# Mutating a nanobody against a Spirosoma PqqD family protein

The target was a PqqD family protein from Spirosoma, possibly a single domain of it: MIVNQYIISPAIVCENFDNEVIIVNMSRGHYYSLRDASFTIWQGLAAGLSPENLLAYLTTTYTVEENALHQPLRYFLDQLAMEGLIIEGTPAQVDTLPAPENRQAFTSPTLEIYTDMADLLALDPIHDVSPVEGWPIKK

The starting binder was this nanobody, numbered sequentially rather than by an antibody scheme: QVQLQESGGGLVQPGGSLRLSCAASGSISSINVMGWYRQAPGKQREPVAISSGTGYTKYAEPVKGRFTISRDNAQNKVYLQMNSLKPEDTAVYYCWLRQFRVKDLSWGQGTQVTVSS

The predicted pose of the binder on its target:
Amino acid sequence: MIVNQYIISPAIVCENFDNEVIIVNMSRGHYYSLRDASFTIWQGLAAGLSPENLLAYLTTTYTVEENALHQPLRYFLDQLAMEGLIIEGTPAQVDTLPAPENRQAFTSPTLEIYTDMADLLALDPIHDVSPVEGWPIKK
Amino acid sequence: QVQLQESGGGLVQPGGSLRLSCAASGSISSINVMGWYRQAPGKQREPVAISSGTGYTKYAEPVKGRFTISRDNAQNKVYLQMNSLKPEDTAVYYCWLRQFRVKDLSWGQGTQVTVSS
């Protein structure tokens, strides 16, 4: 199915730090740190931009031709969807994002997935899983 | 260093209620998750509930509808209201806090809850 609009999953908690966003997927217990183009794409999704409008926004932000953005953007959006960070849906509103003064060099977006807290954050029963990081112990 | 202190455990009859409290002290970043785990004698440890600083909550199936987790973000406290308690809820309850900017996980020392007539 071709997805024309996304919303951020309600199970997502995130916070911006300068040019980075830290994302926690409370349903799966994964967490992520997005920078550079990945950060910019996330900000666009949080603002309610469609994939088409994200593409346009990226061409105003980065020194890259639109034709070179299609595959990297689609691939990254598919990764976000596979991780359950975005789901099909119509945003309640679409916010305006600032235009940058200078376009930056483009590096393809990547998704780093941290899973060391999966059982704890996802409330999975202890079954065929590694021990939770740090069992309560005396000093 | 973050330190966690649980309180509110005790002995209660079946059908009764208890409210657990956990206070976190130390340097705590704004993006964090707090929750509860429990371990009954001779049983594997199991999750109970989690709460984010943004109001997201999730409950393990055995406690849904009976337990309510809540947070006081200003004081970095998490609470567990336990209603309709059953003997199966007897366990040591542990509070935990996970920070994501500094990648830290802290555990409390535990508080005993005993549900018995």

All structures and binding outcomes here were predicted by computation, and none was measured.

1. Y56W with K103T decreased predicted affinity relative to the starting nanobody, which remained the template. In CDR2, Y56 had rested against target A11 and M26, while K103 in CDR3 had grazed target Y114. The mutant could not be placed reliably, so the effects of the larger ring and the lost charge were unclear.

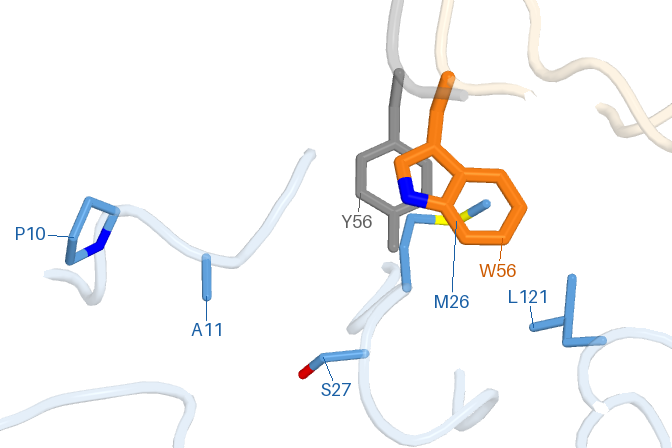
Y56W near target A11 and M26, with the old side chain gray, the new one orange and target residues blue. The close-ups each come from a single predicted structure, whose polar contacts are dashed; the text follows the consensus of the predictions, so the two can differ.

2. I31Y with L105Y was expected to reduce affinity. In CDR1, I31 had contacted target C14, E15, F17, I22 and V24 and made a backbone hydrogen bond to E15. In CDR3, L105 had met target M117 and L120. Tyrosine may have been too bulky at either site, but no dependable model emerged to show this.

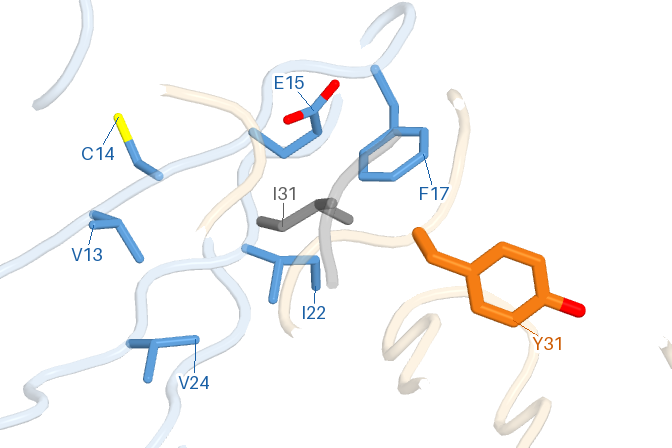
I31Y beside target E15, F17, I22 and V24.

3. Combining F100Y with L105Y also lowered predicted affinity. F100 in CDR3 had occupied a hydrophobic patch formed by target V24, Y31 and L121, where an added hydroxyl might be costly to bury. The mutant's placement was uncertain, however, and L105Y, shared with design 2, could equally have been responsible.

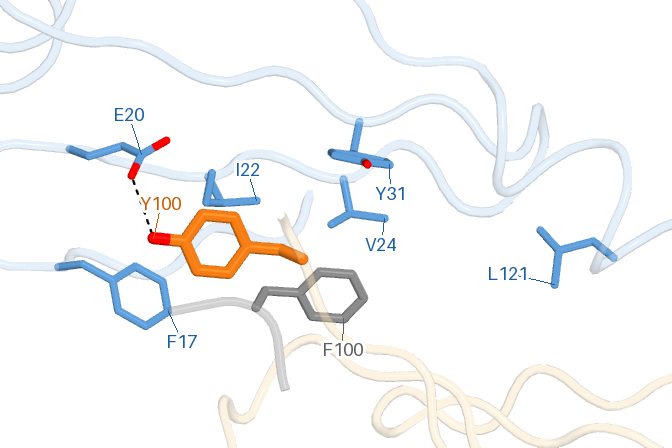
F100Y among target V24, Y31 and L121.

4. With R98F, K103R and L105V, all in CDR3, predicted affinity increased, and this design became the template. R98 had formed a salt bridge with target D116 and a hydrogen bond to target Y31. F98 gave up both, lying against Y31 and M117. R103 reached target Y31 and Y114, while the shorter V105 withdrew from target M117 and L120 and only brushed P136. Better packing around target Y31 may have outweighed the losses, though no mutation was tested alone.

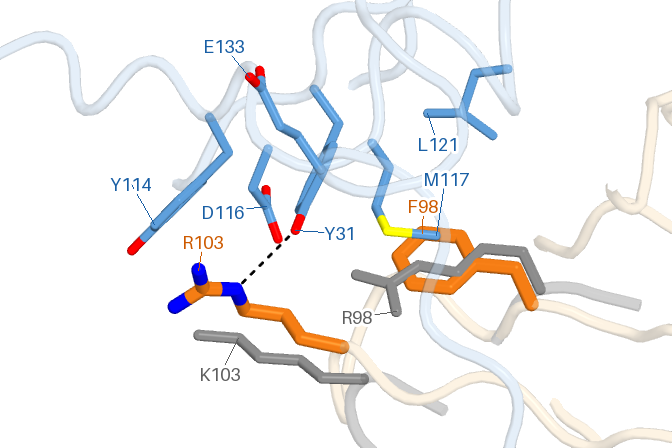
R98F and K103R near target Y31, Y114, D116 and M117.

5. Predicted affinity fell with Y59M and R103S. Position 59 in CDR2 hardly reached target L123 in either form. S103 hydrogen-bonded to target Y31 but lacked arginine's packing against Y31 and Y114. The binder also moved, breaking its S30 hydrogen bond to target E15. A small polar group seemed a poor substitute for a long side chain beside two rings.

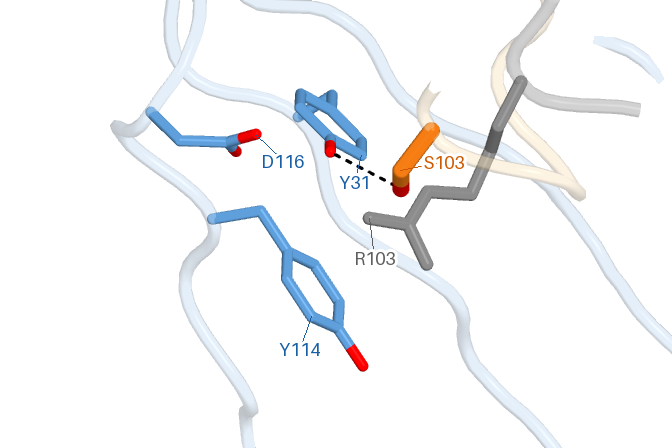
R103S with target Y31, Y114 and D116.

6. S30Y, F98Y and R103L together were expected to reduce affinity sharply. They altered three points of contact: the hydrogen bond from S30 in CDR1 to target E15, F98 against target Y31 and M117, and R103 against target Y31 and Y114. The resulting complex was too uncertain to show which mattered most.

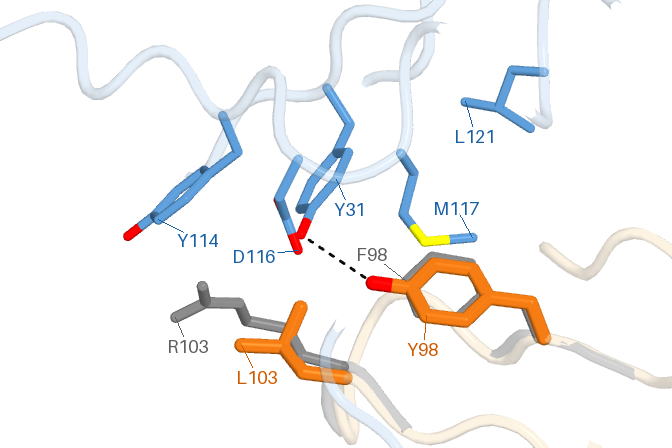
F98Y and R103L near target Y31, Y114 and M117.

7. Y56H plus R103Y decreased predicted affinity. H56 exchanged contact with target M26 for A11 and V13, and hydrogen-bonded to the backbone of target P10. Y103 kept target Y31 but lost Y114, and binder R101 lost target I22. Those losses may have outweighed the new hydrogen bond and the packing gained elsewhere.

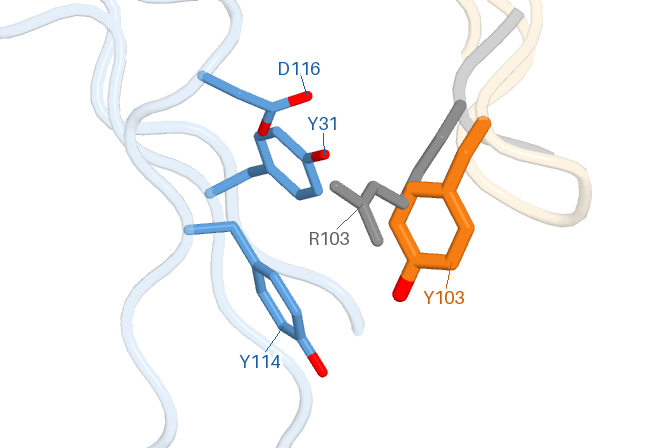
R103Y beside target Y31 and Y114.

8. The pair I31L and R103N was predicted to weaken binding. I31 had spanned target V13, C14, E15, F17 and V24. In a repositioned binder, L31 met only E15 and I22, without the backbone hydrogen bond. N103, like serine, hydrogen-bonded to target Y31 but lost the ring packing. Although leucine and isoleucine are isomers, their different branching may have mattered along this target strand.

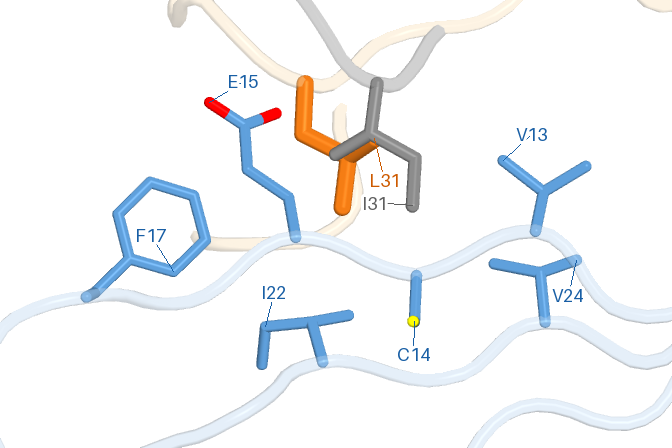
I31L near target V13, C14, E15, F17, I22 and V24.

9. S52L with R101Y left predicted affinity essentially unchanged, and design 4 stayed the template. In CDR2, L52 contacted target V13 where serine had met M26. In CDR3, Y101 preserved arginine's packing against target F17 and I22 but not its salt bridge with E20. That salt bridge was perhaps dispensable, or else its loss was offset.

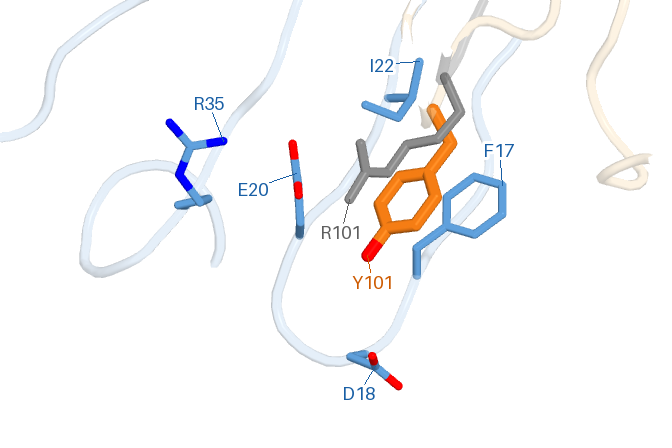
R101Y with target F17, E20 and I22.

10. Introducing I31E, Y59H and F98Y lowered predicted affinity. E31 held no consistent contact, plausibly because a carboxylate suited neither the hydrophobic patch nor the acidic target E15. The binder settled differently, and its S30 lost the hydrogen bond to E15. H59 remained peripheral. Y98 kept its packing and added a hydrogen bond to target Y31, making position 31 the likelier cause.

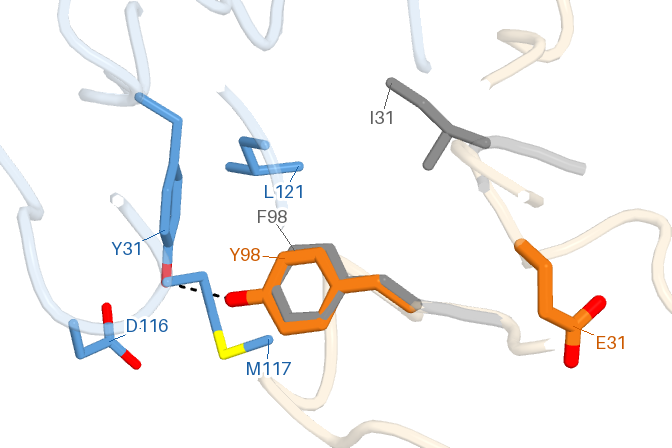
I31E and F98Y, with the old binder overlaid on the new pose and target Y31, D116, M117 and L121 drawn.

11. A large decrease in predicted affinity followed I50R and R103F. I50 in CDR2 had lain against L121 in a short, hydrophobic target helix, probably a poor setting for a charge. Phenylalanine also replaced the arginine that bridged target Y31 and Y114. Without a trustworthy model, the two effects could not be separated.

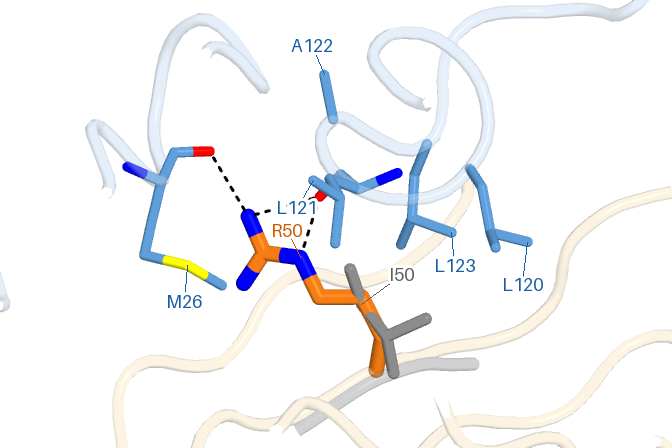
I50R near target M26, L120, L121 and L123.

12. The CDR3 mutations R103L, D104Q and V105Q were expected to reduce affinity. L103 retained target Y31 but not Y114. Q104 lost aspartate's faint contact with target K138, and Q105 merely skimmed target M117 and L120. As in design 7, binder R101 also lost target I22, suggesting a less snug loop.

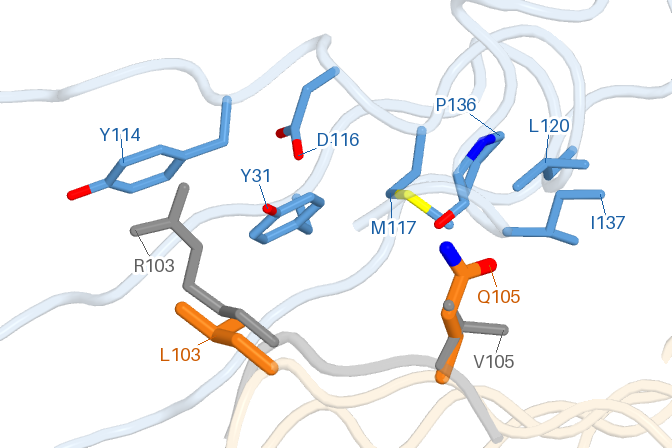
R103L and V105Q near target Y31, Y114, M117, L120 and P136.

13. With I31L, R101G and R103P, predicted affinity dropped steeply. Besides changing the well-connected I31, this design removed the side chain that had reached target F17, I22 and E20, and the one that had reached target Y31 and Y114. Glycine and proline may also have reshaped CDR3, but no reliable binding arrangement was found.

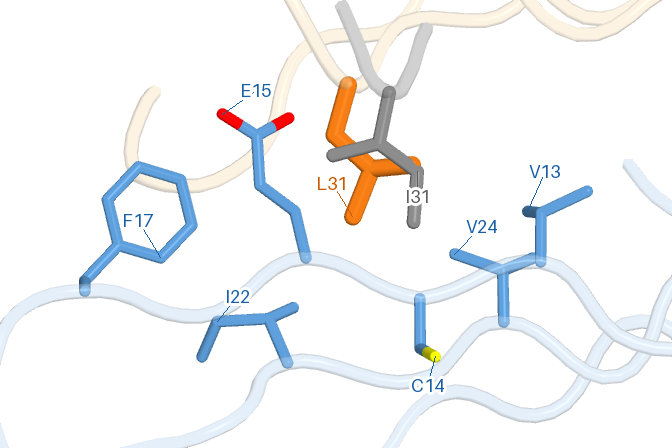
I31L beside target C14, E15, F17 and V24.

14. S29F with F100P was expected to enhance affinity greatly, giving a new template. F29 in CDR1 made only glancing contact with target E15. P100 kept target V24 and Y31 and exchanged L121 for I22. Elsewhere, binder I31 regained target I22, framework Y37 hydrogen-bonded to the backbone of target D124, and framework R45 met target W135. Proline's compact, rigid ring may have seated the binder better, although it was not tested apart from S29F.

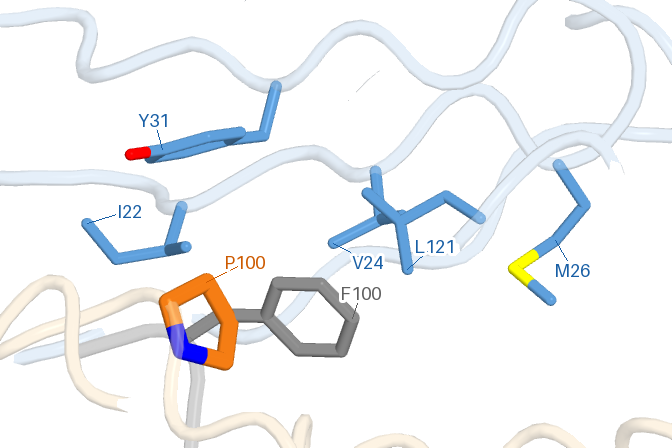
F100P among target I22, V24, Y31 and L121.

15. Y56P and R101K increased predicted affinity and were carried forward. P56 gave up tyrosine's contacts with target A11 and M26, while nearby binder K58 gained a hydrogen bond to the backbone of target L121. K101 kept target F17 and I22 and formed a salt bridge with E20, which arginine lacked in this template but had made earlier. These polar contacts may have more than repaid the lost packing.

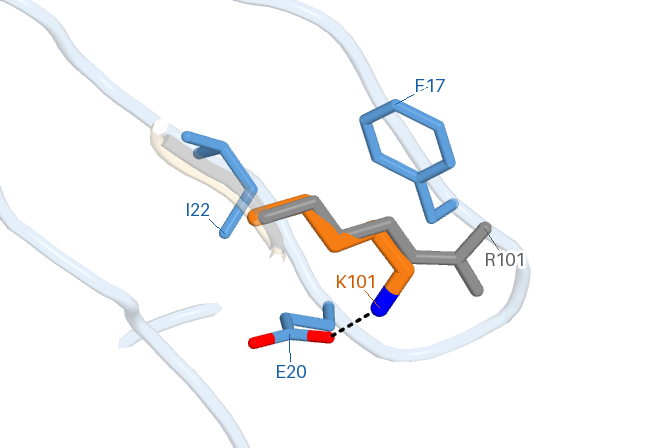
R101K with target F17, E20 and I22.

Design 15 was the best overall, with a confidently modelled interface and far higher predicted affinity than the start. It carried S29F, Y56P, R98F, F100P, R101K, K103R and L105V: QVQLQESGGGLVQPGGSLRLSCAASGSIFSINVMGWYRQAPGKQREPVAISSGTGPTKYAEPVKGRFTISRDNAQNKVYLQMNSLKPEDTAVYYCWLFQPKVRDVSWGQGTQVTVSS

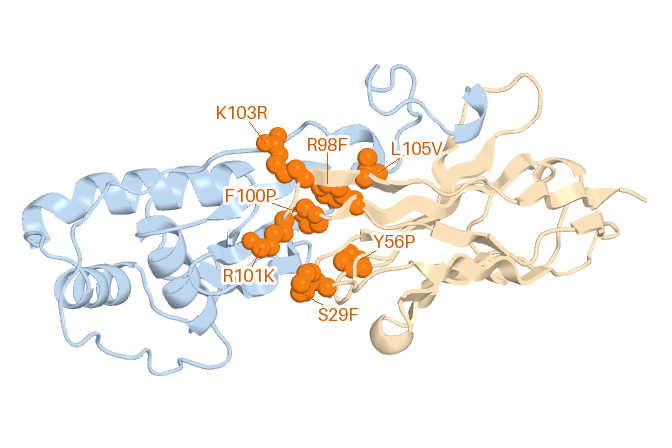
The final complex, with the target pale blue, the binder pale orange and the side chains that differ from the start as orange spheres.

Since mutations always came in groups, preferences at single positions remained inferences. In CDR1, the predictions favored I31 on the target's V13 to V24 surface, with S30 hydrogen-bonding to target E15. In CDR3, they favored hydrophobic F98 and compact P100 around target Y31, a long cationic K101 across target F17 and I22 toward E20, and R103 against target Y31 and Y114. Binder V33, Y37, I50, W96 and W107 provided nonpolar cover for target L120 and L121, and K58 bonded to the target backbone nearby.

The predictions argued against replacing binder I31 or R103, placing a charge at binder position 50, or using tyrosine at 105. New hydrogen bonds to target Y31 did not rescue designs that lost packing. Above all, the models favored close-fitting side chains on this target's hydrophobic patches, with polar contacts added around them.